Fitting a nanobody to a HigB family toxin

A protein surface that mixes oily side chains with charged ones sets a binder two tasks: to shield the nonpolar groups from water, and to leave each charge either solvated or paired. This site on a type II toxin-antitoxin HigB family toxin from Pseudomonadota is such a surface. All structures and effects on binding described here are computational predictions, not experimental measurements.

Target sequence: MKLIGRDKLKHGPQDVDRWLCAWCSEVAHAHWRRPEDVIEQFPNVRTRLGGDFLFPIGTSGYWLLLQVAFAQGIALILEMNNIDNHYGR

Starting nanobody: QLQLVESGGGLVQAGGSMRLSCAASGSISTVEDGWHRQAPGKQRELVAAILGDRPTYDDSVKGRFTISRDNTKNTVYLQMNSLKVEDTAVYYCARLVIRRGRLEDYWGQGTQVTVSS

Structure prediction before any mutation:
Amino acid sequence: MKLIGRDKLKHGPQDVDRWLCAWCSEVAHAHWRRPEDVIEQFPNVRTRLGGDFLFPIGTSGYWLLLQVAFAQGIALILEMNNIDNHYGR
Amino acid sequence: QLQLVESGGGLVQAGGSMRLSCAASGSISTVEDGWHRQAPGKQRELVAAILGDRPTYDDSVKGRFTISRDNTKNTVYLQMNSLKVEDTAVYYCARLVIRRGRLEDYWGQGTQVTVSS
């Protein structure tokens, strides 16, 4: 896949940064043609409304949001953030 | 623990409006809030979600439904306008959390919405 939007990635703890490095390599070398290919490679991914993919980052509280254009072979990073519990604390 | 309680459902005529509320009690790290619905004989489907300040809608409800969050009340809303008979379902609120590298849903008990012609 052509991975774009890497400027959306944030520096995190060392384990998050290692996970992102490996993840970027995995996506850049992936040949996804359909949503099932993403799920097969990343079984912990969640498919969202509109066909976006939500990735938990390792065992951290961080996550990233990816939009995939399968016909164009493009993977676009939309957002990276951490768990935000505005309501429970 | 976390409890989600839906309210605001009931009977409404087609073309009408209704607002659902989902109040949360307890503390939990949340990635996304969502509204799902399950019509008789169908599988539960996600119709609206909000991640941070980013709302997303299923095409069947886009332009008619609005999801919103009140941070001070720990409450998520679904404003439903221009209701159709096809919107008849049990509506469930959900919170998506990360636990040990897994995305997991916490569910409310559901509230019935019935749209009559």
């Amino acid at each position: 896949m052509k991975l774009i939007g890497r400027d959306k990635l944030k520096h995190g703890p060392q384990d998050v940064d290692r996970w992102l490095c490996a993840w970027c390599s995995e996506v850049a070398h992936a040949h996804w043609r359909r949503p099932e290919d993403v799920i097969e490679q990343f079984p912990n991914v969640r498919t969202r409304l509109g066909g976006d993919f939500l990735f938990p980052i390792g065992t951290s509280g961080y996550w990233l949001l990816l939009q995939v254009a399968f016909a164009q072979g493009i993977a676009l990073i939309l957002e990276m953030n951490n768990i935000d519990n505005h309501y429970g604390r | 623990q976390l409890q989600l309680v839906e309210s605001g459902g009931g009977l409404v005529q087609a073309g009408g409006s209704m607002r659902l509320s989902c109040a949360a009690s307890g503390s939990i790290s949340t990635v996304e809030d969502g509204w799902h619905r399950q019509a008789p004989g169908k599988q539960r489907e996600l119709v609206a979600a909000i991640l941070g300040d980013r709302p997303t809608y299923d095409d069947s409800v886009k332009g008619r439904f609005t999801i919103s969050r009140d941070n001070t009340k720990n409450t998520v809303y679904l404003q439903m306008n221009s209701l159709k008979v096809e919107d008849t379902a049990v509506y469930y609120c959900a919170r998506l959390v990360i636990r040990r590298g897994r995305l997991e849903d916490y569910w409310g008990q559901g509230t019935q919405v019935t749209v009559s012609s």

Numbering runs sequentially along each chain, without an antibody scheme. Each variant mutates the running best, initially the starting nanobody.

1. Leu103→Val, in CDR3, is strongly disfavored by the calculation. Leucine lies against target Arg46, Leu54 and Pro56, and its backbone hydrogen-bonds to that arginine. With valine, the nanobody cannot be placed reliably. Branching so close to the main chain may interfere with the backbone pairing.

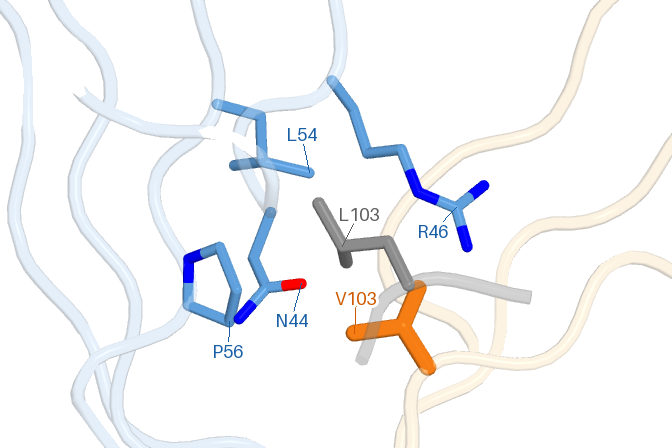
Leu103→Val, with the old side chain in gray, the new one in orange, and target Arg46, Leu54 and Pro56 in blue. Only one of the repeated predictions is pictured each time, with dashes for its possible hydrogen bonds; the text goes by what most predictions agree on, which may be fewer bonds.

2. Ile98→Pro, also in CDR3, makes predicted binding far weaker. Isoleucine meets a nonpolar cluster of target Pro56, Trp63 and Ile83, whereas the variant yields no dependable bound model. Proline restricts the backbone and removes its amide hydrogen, which could distort the loop.

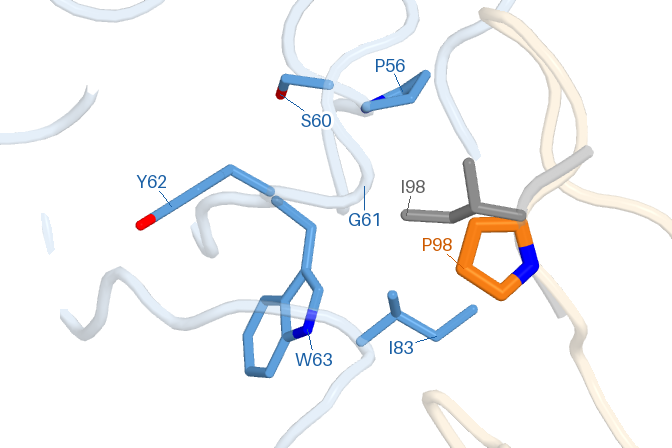
Ile98→Pro beside target Pro56, Trp63 and Ile83.

3. Thr30→His, in CDR1, outperforms the start in silico and becomes the running best. Threonine only grazes the target's Ile83 to Asn85 stretch; histidine rests against target Tyr87. The nanobody shifts, giving up contacts that include its Arg54 salt bridge to target Glu79. In exchange, binder Ser29 hydrogen-bonds to target Asp84, and the backbones of binder Val31 and Gly52 to target His86. The ring contact and the rearrangement may both contribute.

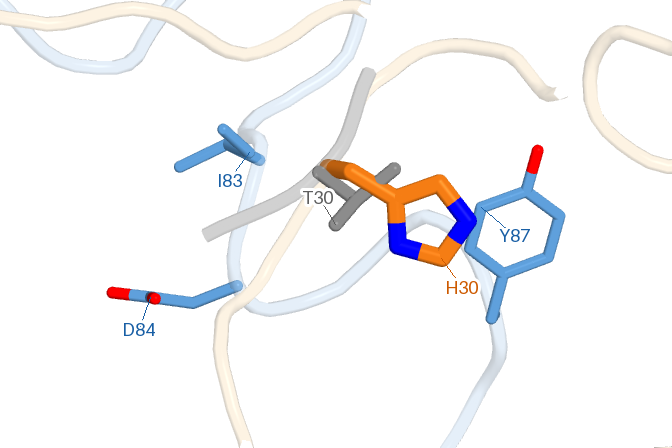
Thr30→His near target Ile83, Asp84 and Tyr87.

4. Gly101→Trp, in CDR3, is expected to give a weaker binder. Glycine makes little contact, and tryptophan settles against target Thr59, but the hydrogen bonds from binder Ser29 and Val31 disappear. The added surface apparently fails to repay those losses.

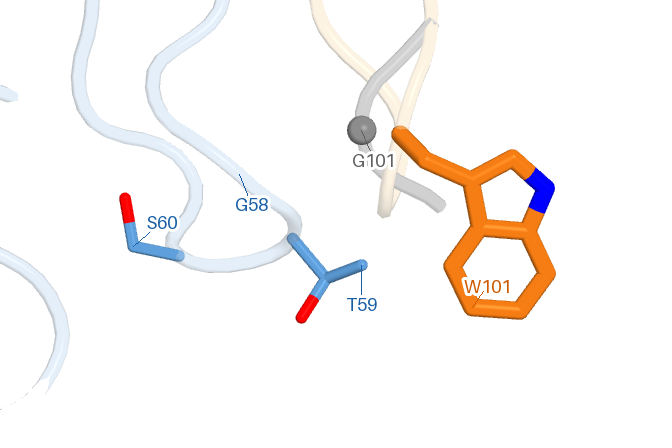
Gly101→Trp alongside target Gly58, Thr59 and Ser60.

5. Gly52→Leu + Tyr57→Ser, both in CDR2, underperforms by a wide margin in silico. Leucine reaches target Trp63 and Glu79 but lacks glycine's backbone hydrogen bond to target His86. The nanobody moves and sheds several CDR1 contacts. Position 57 only skims target Leu49 with either residue, so crowding at 52 is a plausible cause, though the pair does not isolate it.

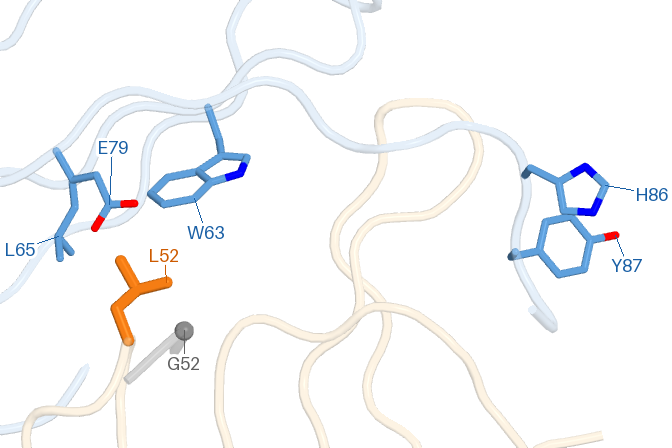
Gly52→Leu with target Trp63, Glu79 and His86.

6. Leu103→Ala is disfavored by the calculation. Alanine keeps the contact and backbone hydrogen bond with target Arg46 but cannot reach target Leu54 or Pro56, and some CDR1 contacts lapse. Together with the valine result, this suggests that position 103 needs nonpolar reach without branching next to the backbone.

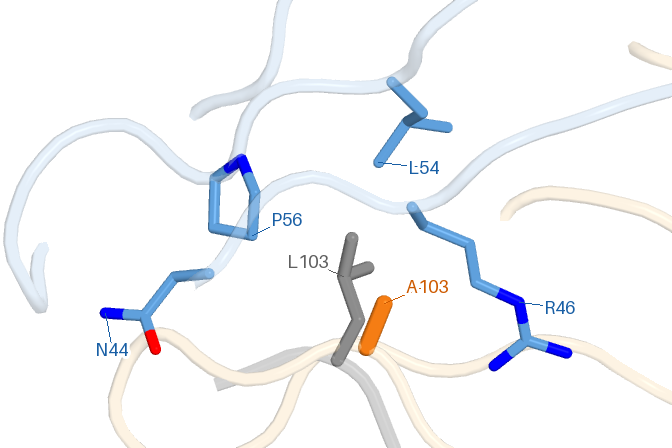
Leu103→Ala facing target Arg46, Leu54 and Pro56.

7. With Leu51→Met + Arg54→Asn, in CDR2, predicted binding is weaker. Methionine still covers target Leu54 and Trp63, trading target His86 for Arg48. Binder Arg54, now paired with target Asp52, gives way to a short, neutral side chain that hardly reaches the target. Losing that salt bridge may be the cost, although methionine could share the blame.

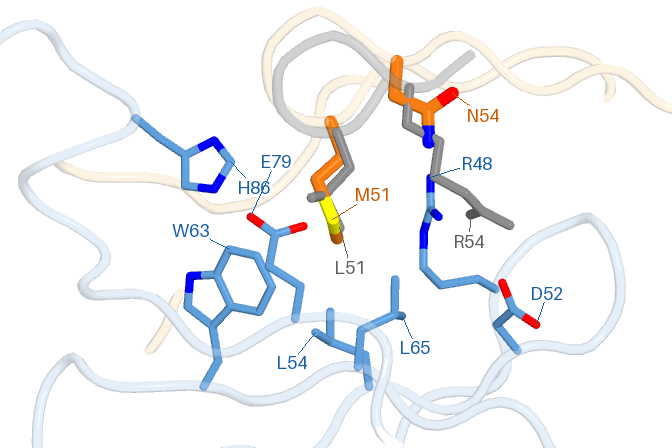
Leu51→Met + Arg54→Asn among target Arg48, Asp52, Leu54 and Trp63.

8. Asp58→Met, in CDR2, leaves predicted binding essentially unchanged and is not carried forward. Both residues merely brush target Leu49, so swapping charge for a nonpolar chain probably matters little here. A new contact between binder Asn71 and target Gly88 brings no evident benefit.

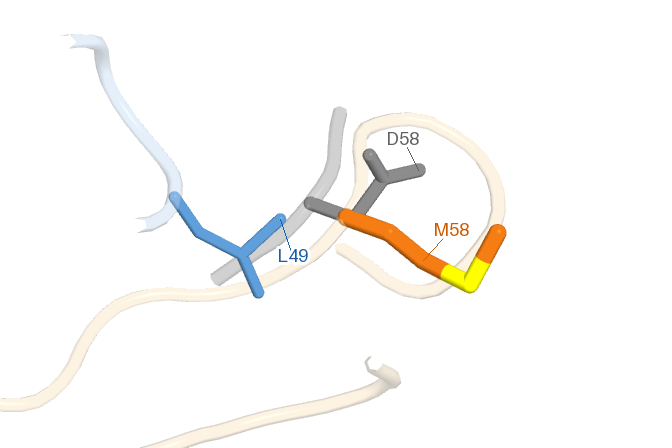
Asp58→Met next to target Leu49.

9. Ser29→Pro + Leu103→Met is favored by the calculation, and both mutations enter the running best. In CDR1, proline stays against target Ile83 while forfeiting serine's hydrogen bond to target Asp84. Methionine retains leucine's contacts and extends to target Trp63. Its longer, flexible chain may fill this patch better, and proline may stiffen CDR1, but their shares cannot be separated.

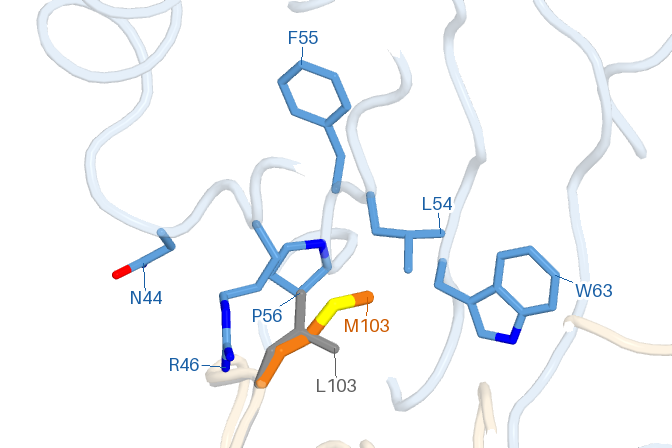
Leu103→Met with target Arg46, Leu54, Pro56 and Trp63.

10. Asp58→Thr + Leu96→Phe + Arg102→Ser is expected to be a much weaker binder. Position 58 touches target Leu49 before and after, and CDR3 position 102 loses only a glancing contact with target Asn44. Phenylalanine presses against target Arg46 and Leu54, which leucine scarcely met. The nanobody shifts, losing its salt bridge to target Asp52 and its Val31 and Ile98 contacts with target Ile83. The new ring may be wedging it out of place.

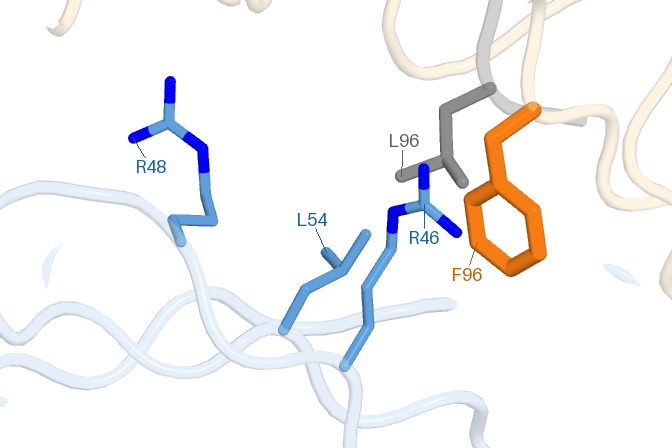
Leu96→Phe beside target Arg46, Arg48 and Leu54.

11. Asp105→Thr, in CDR3, underperforms in silico. A salt bridge with target Arg46 becomes a hydrogen bond, and binder Met103 loses touch with target Trp63. A neutral hydroxyl seems a poorer partner for this arginine than a carboxylate.

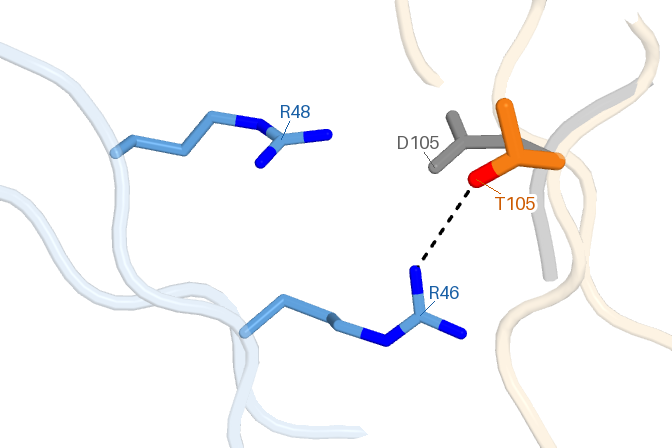
Asp105→Thr near target Arg46 and Arg48.

12. With His30→Thr + Ile98→Leu + Met103→Phe, predicted binding is stronger, and this variant becomes the running best. Phenylalanine keeps methionine's contacts and adds target Phe55, while leucine holds target Trp63 and Ile83 and adds Gly61. Histidine had become marginal at the interface; the restored threonine meets target Arg89. That arginine also pairs with binder Asp33, despite the like charge of binder Arg69 nearby. Fuller nonpolar coverage and the new salt bridge may both help, but no single mutation can be credited.

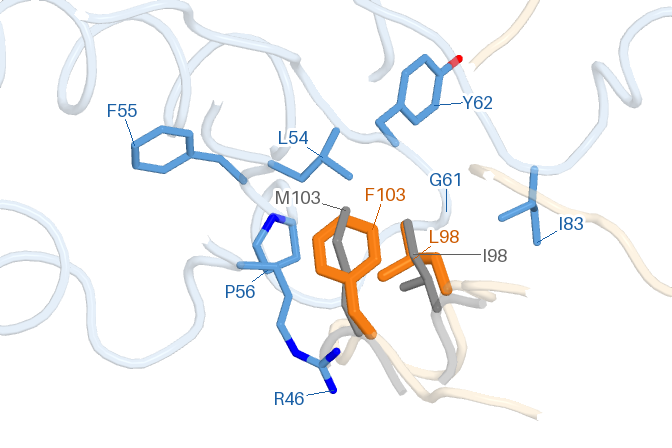
Met103→Phe + Ile98→Leu among target Leu54, Phe55, Pro56, Gly61 and Ile83.

13. The calculation heavily disfavors Leu51→Phe + Leu96→Asp + Leu98→His. Binder Leu51 had covered target Leu54 and Trp63, binder Leu98 had also met that tryptophan, and position 96 was peripheral. No trustworthy complex emerges, so new contacts cannot explain the result. Added bulk and polar groups around a nonpolar patch are both possible causes.

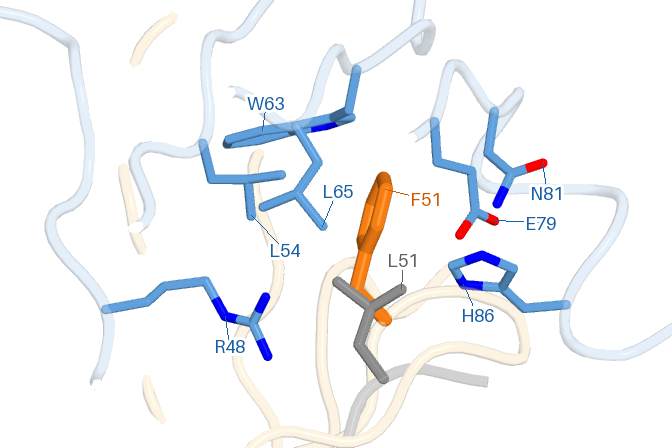
Leu51→Phe with target Arg48, Leu54 and Trp63.

14. Val31→Leu + Thr56→Trp, spanning CDR1 and CDR2, greatly underperforms in silico. Leucine keeps target Leu54 and Trp63 and adds Ile83 and His86. Tryptophan spreads from target Leu49 onto Arg48, Asp52 and Leu65, making hydrogen bonds too. However, binder Arg54 loses its salt bridge, and binder Pro29 and Thr30 part from target His86 and Arg89. The larger residues seem to gain contacts at the expense of more useful ones.

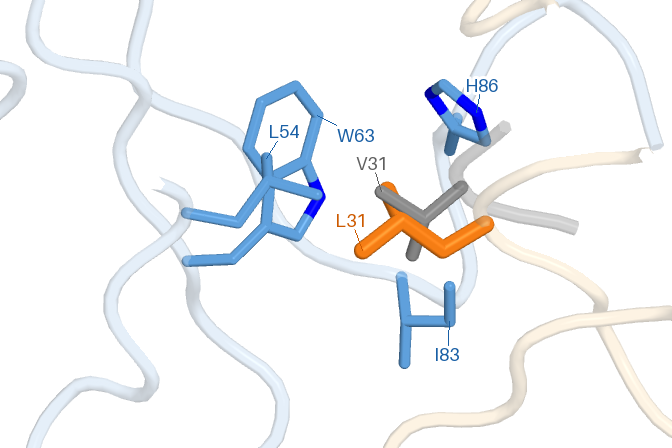
Val31→Leu facing target Leu54, Trp63, Ile83 and His86.

15. For Ala49→Leu + Arg54→Trp + Gly101→Trp, predicted binding is much weaker. The new CDR2 leucine reaches target Arg48, and binder Trp101 again meets target Thr59. Binder Trp54 makes little contact and cannot replace the salt bridge to target Asp52, while binder Thr30 and Asp33 release target Arg89. The lost charge pairs may matter, and Gly101→Trp was already disfavored alone.

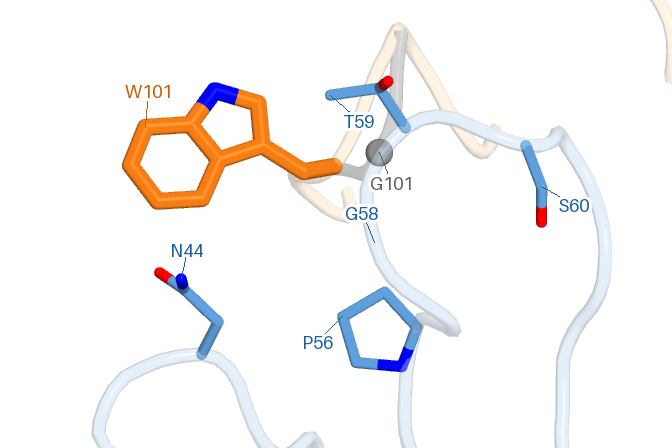
Gly101→Trp near target Pro56, Gly58 and Thr59.

16. Asp33→Glu, in CDR1, performs about equally in silico and is not adopted. Either carboxylate pairs with target Arg89, suggesting that the extra length is tolerated. Binder Asn71 loses contact with target Gly88 at little apparent cost.

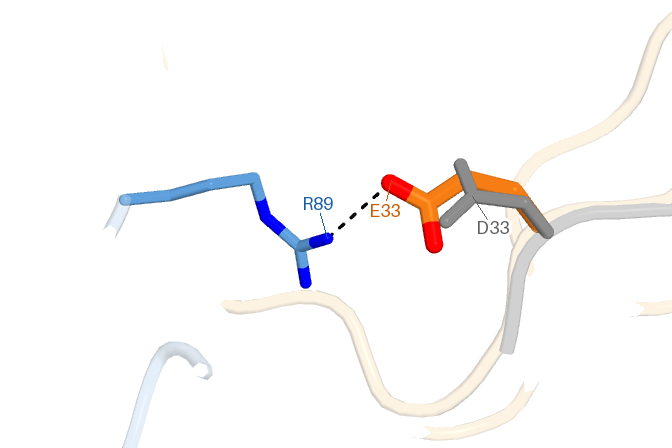
Asp33→Glu beside target Arg89.

The best design overall is variant 12, which is expected to be a far stronger binder than the start. With position 30 back at threonine, its net changes are Ser29→Pro + Ile98→Leu + Leu103→Phe.

Final nanobody: QLQLVESGGGLVQAGGSMRLSCAASGSIPTVEDGWHRQAPGKQRELVAAILGDRPTYDDSVKGRFTISRDNTKNTVYLQMNSLKVEDTAVYYCARLVLRRGRFEDYWGQGTQVTVSS

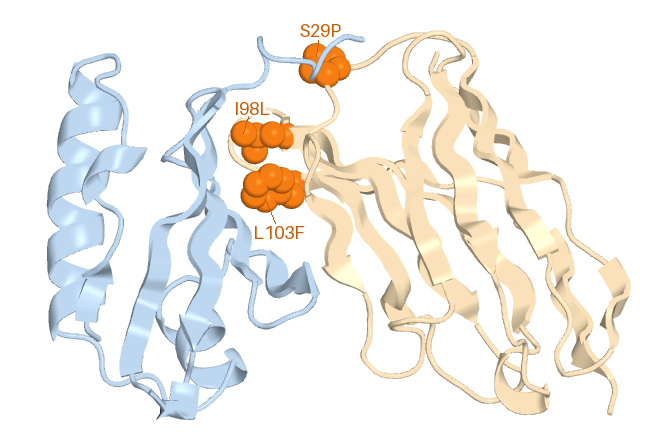
The whole final complex, with the target in pale blue, the nanobody in pale orange and side chains that differ from the start as orange spheres.

Against this target, the predictions favor a closely fitted nonpolar center. Binder Val31, Leu51, Leu98 and Phe103 gather around target Trp63 and its neighbors, with binder Pro29 against target Ile83 and His86. Position 103 suits a large hydrophobic side chain that preserves the backbone hydrogen bond to target Arg46, and position 98 suits an aliphatic one. Around this center, the favored models pair charges: binder Asp105 with target Arg46, binder Glu32 with target Arg48, either acid at binder position 33 with target Arg89, and binder Arg54 with target Asp52.

The predictions argue against alanine or valine at 103, proline at 98, tryptophan at 101 and removing the charge at 105. They also disfavor combinations that replace binder Arg54 or add bulk at binder positions 31, 51, 52, 56 or 96, even when the larger side chain touches more of the target.